# Reshaping a nanobody against an Anaerovibrio DUF3168 protein

A histidine in a loop, just past the end of a strand, marked the modelled binding site on the DUF3168 domain-containing protein from Anaerovibrio. All three binding loops (CDRs) of the starting nanobody reached it. Every structure and outcome here was predicted by computation, and none was tested experimentally.

Target sequence: MEILKNVISELKQQLKISVYHHYSPNNRDFPNIVYSVISDTPGLHGDDKELNSNITIRLYVITKDGVYYELQKAINNIMVNLGFSRGQSAELTQDSYKVKTLDFKISI

Starting nanobody: QVQLQESGGGLVQAGGSLRLSCVASGRTSGLNSMVWFRQAPGKERKFVAAIEAGFLFYAESVKGRFTISRDNAKNTVHLQMNSLKPEDTAVYYCHSFDPNRFKEYWGKGTQVTVSS

The two are predicted to dock like this:
Amino acid sequence: MEILKNVISELKQQLKISVYHHYSPNNRDFPNIVYSVISDTPGLHGDDKELNSNITIRLYVITKDGVYYELQKAINNIMVNLGFSRGQSAELTQDSYKVKTLDFKISI
Amino acid sequence: QVQLQESGGGLVQAGGSLRLSCVASGRTSGLNSMVWFRQAPGKERKFVAAIEAGFLFYAESVKGRFTISRDNAKNTVHLQMNSLKPEDTAVYYCHSFDPNRFKEYWGKGTQVTVSS
């Protein structure tokens, strides 16, 4: 999926931080991003030729200190420039990490 | 709580094939991703292949040789491994992720050994 490759490349290049797919390595650098592709409601369609794909990418911004503001601002700019719209966000704690989720949506 | 169980590993000659399976049990609703990782002795776990939100992902080293598929009726994901090479020798782990709880689930792994 070409758009996902573009997202990962731009996040790595512009933010200069590690980006992982689902996997949480034991000795990761902080801050870092984990990403998931989230199953969403199918788009409107009439038949197979008219099917839309609604894609939600969830970014998990992971920090030790819970400070997200500048990184979130940079991520929002990158993703909007790639054509995504912003979705929900949430904050959680996983073990000793602070995590902020940022959802981004696109129809393709 | 989700439990993952891998099967189908074993010893095979180079050029041979194996088919791994991962069966998910427990509270599996909401899981829409299944990922295969592998770990060679003394090395970090490395991504192999994933089904996520209906999309297929492959590590470059396995493209064209490995195929991931899902049997929704049985809550099972398969990894068809063809043209196996000695460097494919590893413990293969099934991994799933609950995106709403940010919680990972891992299987216990199945050994794949490819002899020359």

Numbering runs sequentially along each chain and follows no antibody scheme. The histidine, target His22, lay against binder Val35, Glu52 and His95. The binder's CDR2 also met target His21 and Val37, while CDR3 covered the strands around target Tyr60. Each candidate was made from the best design so far, called the template.

## 1. Phenylalanine 57 to asparagine

Our model estimated that mutating phenylalanine 57 to asparagine boosted binding. The CDR2 ring had rested on target Leu4 and His21, whereas the asparagine found no lasting partner, and binder Glu52 stopped packing against target Ser36. These losses did not explain the gain, but they suggested that the ring was dispensable. This candidate became the template.

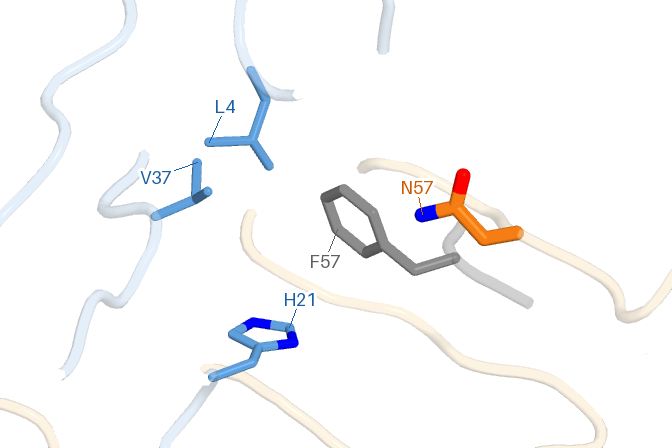
Phenylalanine 57 (gray, the old side chain) to asparagine (orange, the new one), with target Leu4, His21 and Val37 in blue. Only one of the repeated predictions is pictured each time, with dashes for its possible hydrogen bonds; some don't hold up in repeat predictions, and the text doesn't count them.

## 2. Glycine 54 to histidine, phenylalanine 102 to asparagine

When introduced together, glycine 54 to histidine and phenylalanine 102 to asparagine severely impaired predicted binding. Binder Gly54 had made no stable contact, but Phe102 in CDR3 had nestled among target Val34, Tyr60, Ile62, Gln94, Tyr97 and Val99. The mutant could not be placed reliably. A small amide probably covered this largely hydrophobic patch poorly, though the histidine may have contributed. The template stood.

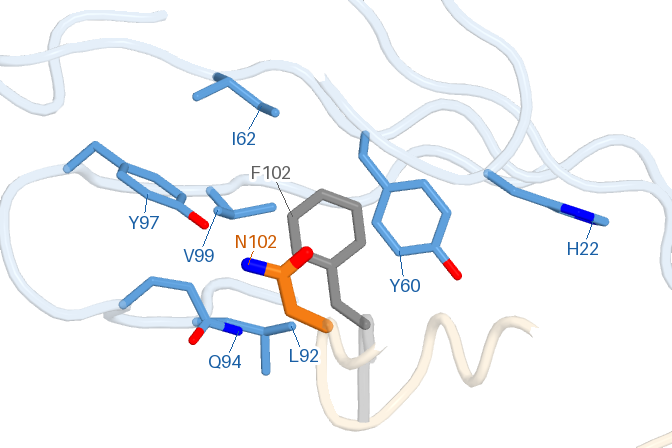
Phenylalanine 102 to asparagine, laid onto the template's pose, near target Tyr60, Ile62 and Val99.

## 3. Glutamate 52 to serine

With glutamate 52 changed to serine, the binder was expected to bind far worse. The CDR2 glutamate had hydrogen-bonded to target His21, His22 and the backbone of Val37, and without it no dependable binding mode emerged. Serine is uncharged and much shorter, so it probably could not bridge these partners. The mutation was discarded.

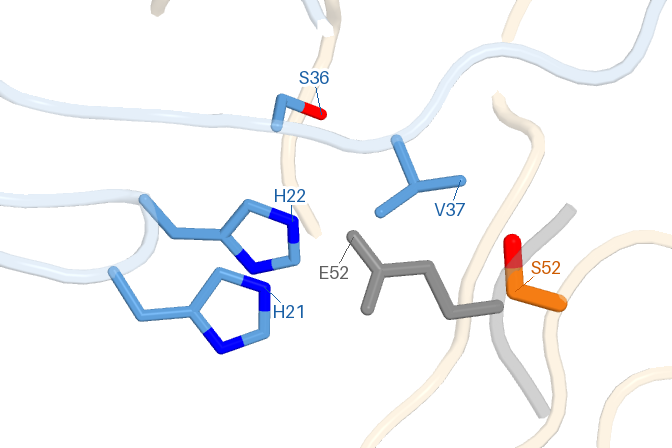
Glutamate 52 to serine, overlaid on the template's pose, with target His21, His22, Ser36 and Val37.

## 4. Asparagine 32 to arginine, phenylalanine 97 to leucine

The model estimated that asparagine 32 to arginine with phenylalanine 97 to leucine sharply diminished binding. Binder Asn32 in CDR1 had hydrogen-bonded to the backbone of target Val37, and binder Phe97 in CDR3 had pressed against target His22, Ser36 and Tyr60. The complex became uncertain, perhaps because arginine was too long or because leucine lacked the ring's flat face. Neither was kept.

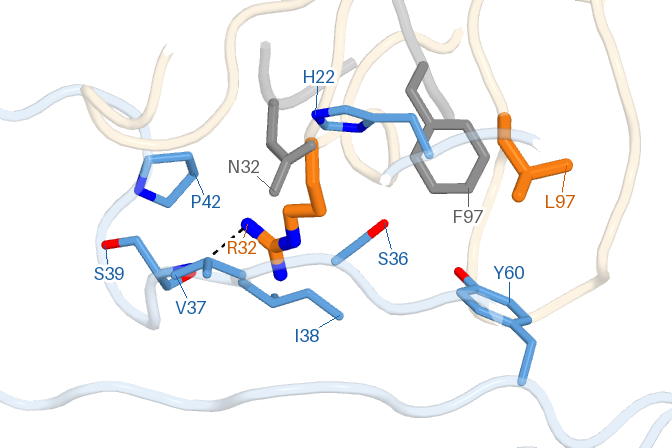
Asparagine 32 to arginine and phenylalanine 97 to leucine, with target His22, Ser36, Val37 and Tyr60.

## 5. Lysine 103 to arginine, glutamate 104 to aspartate

Introduced into CDR3, lysine 103 to arginine and glutamate 104 to aspartate improved predicted binding. Binder position 103 had no steady partner before or after, and Asp104 leaned on target Tyr23 as the glutamate had. Binder His95 and framework Trp106, however, gained packing against that tyrosine. With both charges preserved, subtle changes of shape may have let these neighbours settle closer. Both mutations entered the template.

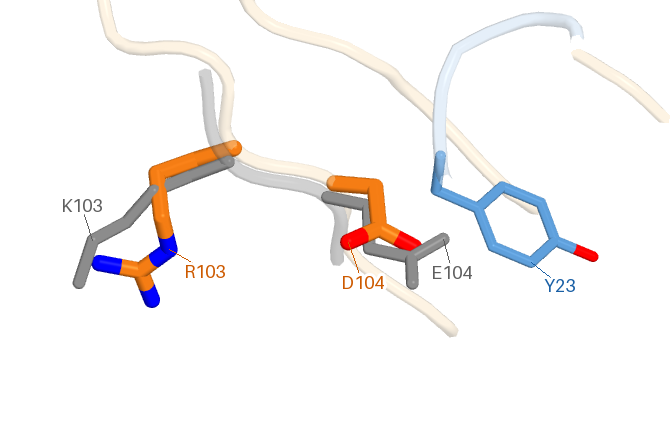
Lysine 103 to arginine and glutamate 104 to aspartate, with target Tyr23.

## 6. Serine 33 to threonine, asparagine 100 to histidine

With serine 33 to threonine and asparagine 100 to histidine in place, modelled binding was much weaker. Binder Ser33 had only grazed target His22, while binder Asn100 had hydrogen-bonded to target Arg58. The candidate had no trustworthy placement and was dropped. Histidine may have failed to accept the arginine's hydrogen bond, or threonine's extra methyl may have crowded the interface.

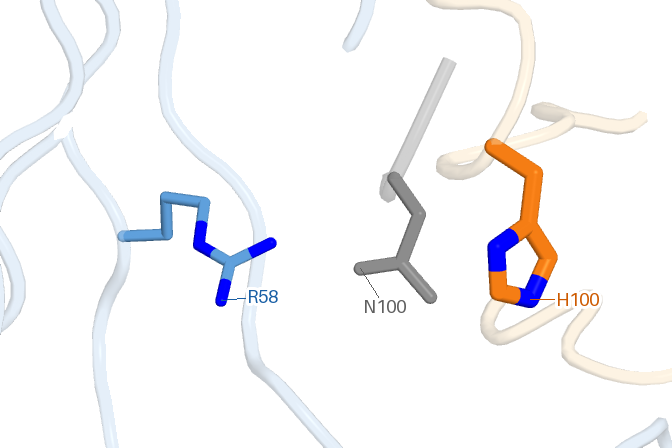
Asparagine 100 to histidine, superimposed on the template's pose, with target Arg58.

## 7. Asparagine 32 to phenylalanine, histidine 95 to phenylalanine

Our model estimated that asparagine 32 to phenylalanine plus histidine 95 to phenylalanine greatly reduced binding. In this template, binder Asn32 had hydrogen-bonded to target Ser36 and the Val37 backbone, and binder His95 had sat against target His22 and Tyr23. Phenylalanine's side chain offers no polar group, which might explain why no convincing complex formed. The template was retained.

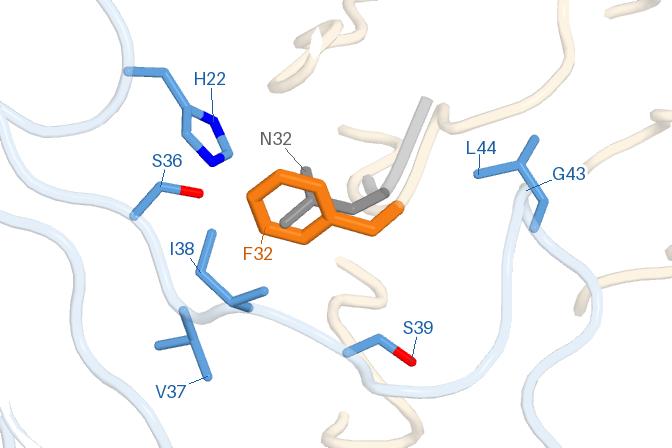
Asparagine 32 to phenylalanine, laid onto the template's pose, near target Ser36, Val37 and Ile38.

## 8. Serine 29 to lysine, asparagine 32 to tyrosine

When placed in CDR1, serine 29 to lysine and asparagine 32 to tyrosine strongly impaired computed binding. Binder Ser29 had no regular partner, so the likelier cause of the unsettled pose was the loss of Asn32's bonds to target Ser36 and Val37. Arginine, phenylalanine and tyrosine all added bulk at binder position 32 and all fared poorly, although none was tested alone. The pair was set aside.

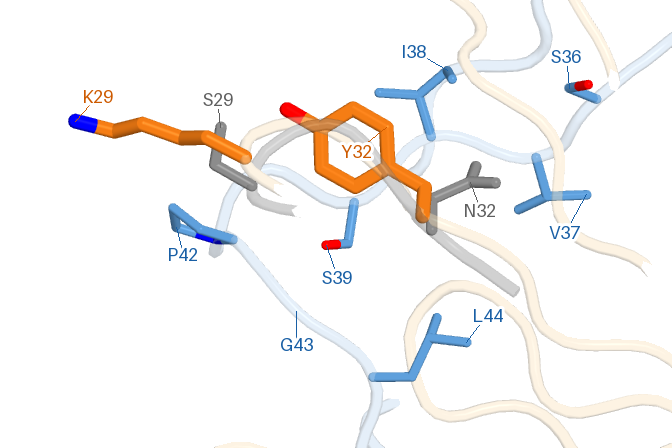
Serine 29 to lysine and asparagine 32 to tyrosine, with target Ser36, Val37, Ile38 and Ser39.

## 9. Glutamate 52 to arginine, glycine 54 to aspartate

Carrying glutamate 52 to arginine and glycine 54 to aspartate, the binder was predicted to bind far worse. Its Glu52 had hydrogen-bonded to target His21, His22, Ser36 and the Val37 backbone, while its Gly54 had merely brushed target Asp47. No reliable pose remained, and the template stood. Arginine, like serine earlier, probably could not replace a carboxylate, and the new aspartate may also have been repelled by target Asp47.

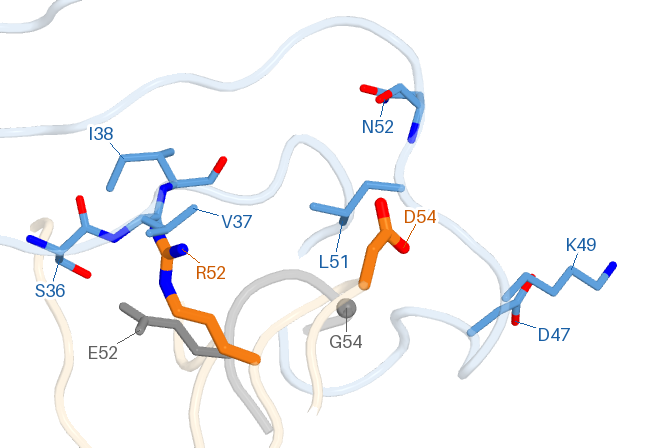
Glutamate 52 to arginine and glycine 54 to aspartate, overlaid on the template's pose, with target Ser36, Val37 and Asp47.

## 10. Serine 29 to glutamine, serine 33 to arginine

By the model's estimate, serine 29 to glutamine with serine 33 to arginine cut binding sharply. Binder Ser29 had lacked a stable contact, and Ser33 had just reached target His22. A long, charged arginine plausibly had no room beside that closely surrounded histidine, though the uncertain mutant structure could not confirm this. Both mutations were discarded.

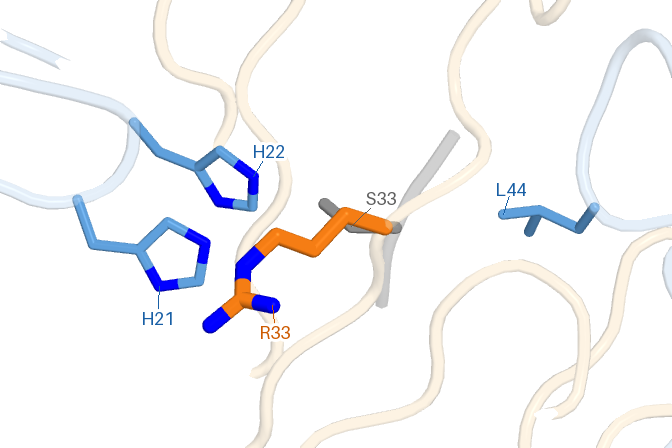
Serine 33 to arginine, superimposed on the template's pose, with target His21, His22 and Leu44.

## 11. Phenylalanine 102 to leucine

Introduced alone, phenylalanine 102 to leucine severely impaired predicted binding. The ring had spanned target Val34, Tyr60, Ile62, Gln94 and Val99, and the leucine variant could not be positioned with confidence. Since leucine is also hydrophobic, the patch appeared to need the breadth of an aromatic ring, a reading consistent with the asparagine in candidate 2. Phenylalanine stayed.

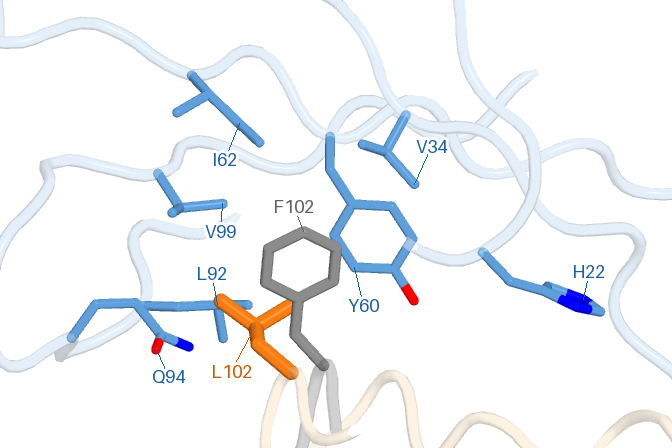
Phenylalanine 102 to leucine, laid onto the template's pose, among target Val34, Tyr60, Ile62 and Val99.

## 12. Proline 99 to leucine, aspartate 104 to glutamate

With proline 99 to leucine and aspartate 104 to glutamate in place, expected binding fell steeply. Binder Pro99 had lain against target Ile38, its backbone hydrogen-bonding to target Arg58 and Tyr60, while binder Asp104 had touched target Tyr23. Earlier templates had accommodated Glu104, so the loss of a defined pose more likely came from removing proline, whose ring restrains the backbone. The template was unchanged.

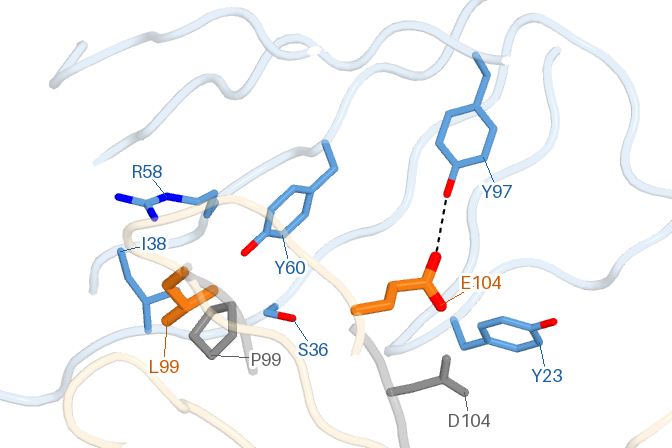
Proline 99 to leucine and aspartate 104 to glutamate, with target Tyr23, Ile38, Arg58 and Tyr60.

## 13. Threonine 28 to tryptophan, phenylalanine 97 to leucine

Our model estimated that threonine 28 to tryptophan with phenylalanine 97 to leucine greatly diminished binding. Binder Thr28 had made no lasting contact, whereas Phe97 had fitted against target His22, Ser36 and Tyr60. As in candidate 4, Leu97 came with an unreliable complex, which cast suspicion on it without clearing the bulky tryptophan. Neither mutation was carried forward.

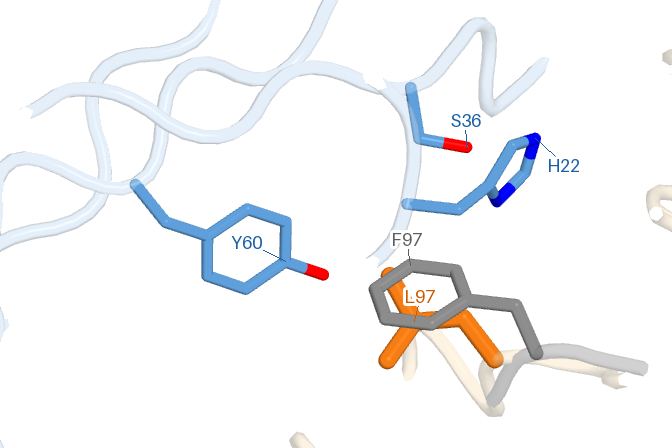
Phenylalanine 97 to leucine, with target His22, Ser36 and Tyr60.

## 14. Phenylalanine 97 to tyrosine

When introduced by itself, phenylalanine 97 to tyrosine badly impaired modelled binding. Only a hydroxyl was added to the ring that had met target His22, Ser36 and Tyr60, yet no credible pose survived. Together with the leucine candidates, this suggested a snug space that tyrosine overfilled and leucine filled poorly. The template kept phenylalanine.

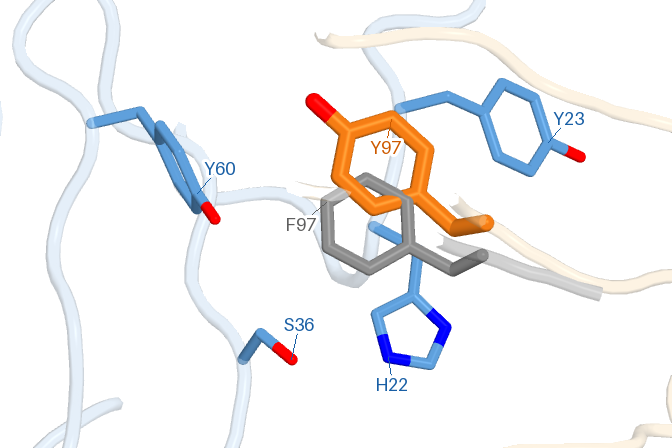
Phenylalanine 97 to tyrosine, overlaid on the template's pose, with target His22, Tyr23, Ser36 and Tyr60.

## 15. Methionine 34 to isoleucine, asparagine 100 to glutamine

With methionine 34 to isoleucine and asparagine 100 to glutamine, the binder was expected to bind much less well. Its Met34 had no steady target partner, and its Asn100 had bonded to target Arg58. Glutamine's extra carbon may have pushed the amide out of register, or isoleucine may have disturbed the nanobody's own packing. The placement was left in doubt and the candidate dropped.

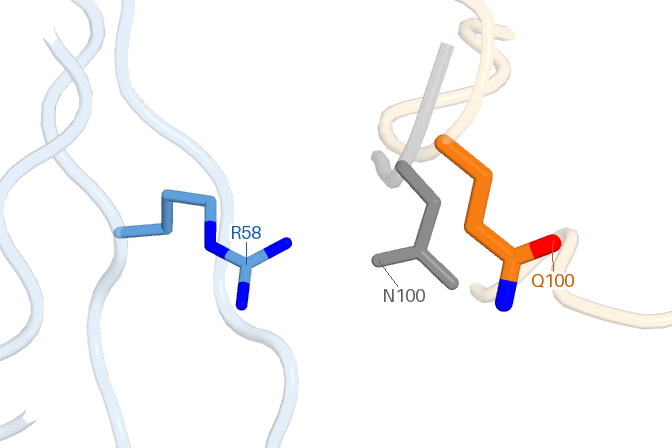
Asparagine 100 to glutamine, with target Arg58.

## 16. Alanine 53 to glycine, proline 99 to phenylalanine

The model estimated that alanine 53 to glycine and proline 99 to phenylalanine weakened binding greatly. Binder Ala53 had tucked against target Val37, Ile38 and Ser39, and binder Pro99 had touched target Ile38 while presenting its backbone to Arg58 and Tyr60. Both mutations could loosen their loops, which may be why no clear binding mode appeared. The template stood.

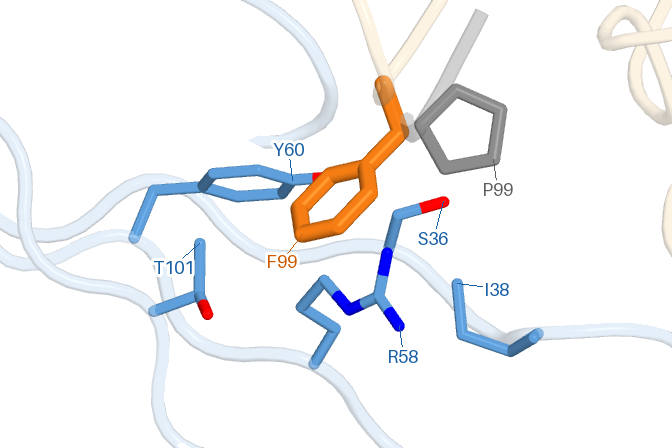
Proline 99 to phenylalanine, superimposed on the template's pose, near target Ile38, Arg58 and Tyr60.

## 17. Phenylalanine 55 to glycine, aspartate 104 to arginine

Introduced together, phenylalanine 55 to glycine and aspartate 104 to arginine had little effect on predicted binding. Glycine gave up the ring's contacts with target Met1, Leu51 and Ile55, while arginine traded packing on target Tyr23 for a hydrogen bond to the His22 backbone. The binder shifted, bringing its Val35 and Phe47 onto target Tyr23. Its Glu52 lost packing on target His22 and bonds to Ser36 and the Val37 backbone. Gains and losses seemed to cancel, and the template was retained.

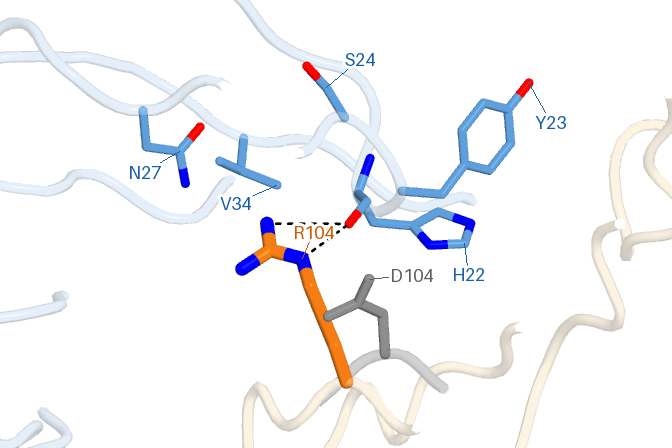
Aspartate 104 to arginine, with target His22, Tyr23 and Ser24.

## 18. Leucine 31 to glutamate, aspartate 104 to asparagine

With leucine 31 to glutamate and aspartate 104 to asparagine in place, the binder was predicted to bind far better. Its position 31 made no stable contact in either form. Binder Asn104 kept the packing on target Tyr23 and added a hydrogen bond to the His22 backbone, plausibly because an amide can donate where a carboxylate cannot.

Binder Ser33 also gained a hydrogen bond to target His22. In exchange, binder Asn32 released the backbone of target Val37, and binder Glu52 lost its packing on target His22 and its bond to Ser36. Neither mutation could be credited alone, and both were kept.

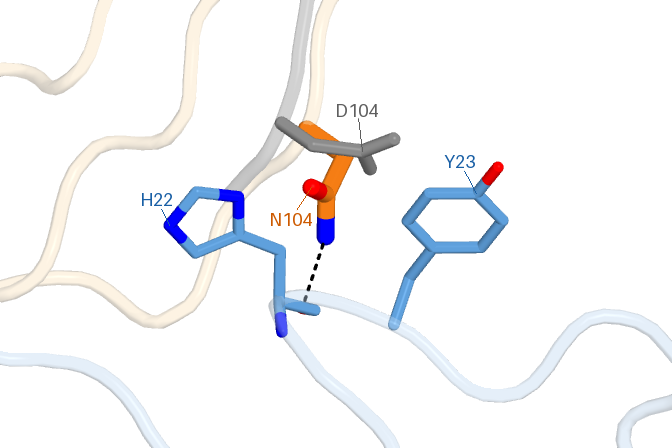
Aspartate 104 to asparagine, with target His22 and Tyr23.

## The resulting nanobody

Candidate 18 was the best overall, with a confidently modelled interface and far better predicted binding than the start. It carried leucine 31 to glutamate, phenylalanine 57 to asparagine, lysine 103 to arginine and glutamate 104 to asparagine.

Final sequence: QVQLQESGGGLVQAGGSLRLSCVASGRTSGENSMVWFRQAPGKERKFVAAIEAGFLNYAESVKGRFTISRDNAKNTVHLQMNSLKPEDTAVYYCHSFDPNRFRNYWGKGTQVTVSS

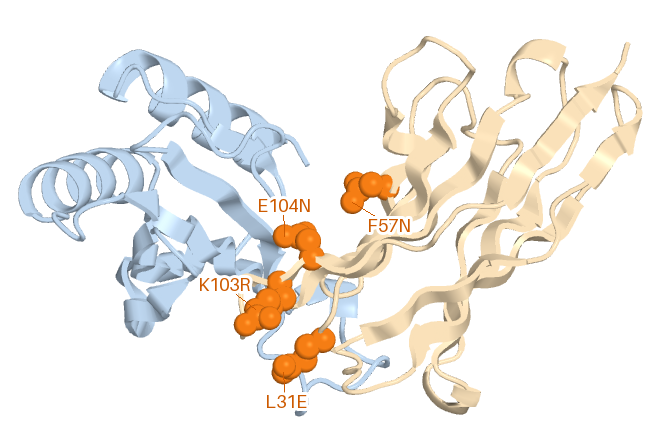
The whole final complex, with the target pale blue, the binder pale orange and side chains that differ from the start as orange spheres.

## What this target wanted from a binder

The predictions favored polar partners around target His21 and His22, and aromatic rings against the strands around target Tyr60. Single mutations gave the firmest evidence, pointing to glutamate at binder position 52 and phenylalanine at 97 and 102. Paired mutations suggested keeping the binder's rigid Pro99, its Asn100 facing target Arg58, its His95, and compact polar side chains at 32 and 33.

Room for change lay at binder positions 31, 57, 103 and 104, where the best design placed a neutral amide beside target His22 and Tyr23. The predictions argued against removing the carboxylate at binder position 52, shrinking the ring at 102 or adding a hydroxyl at 97, and less certainly against adding bulk at 32, 33, 99 or 100.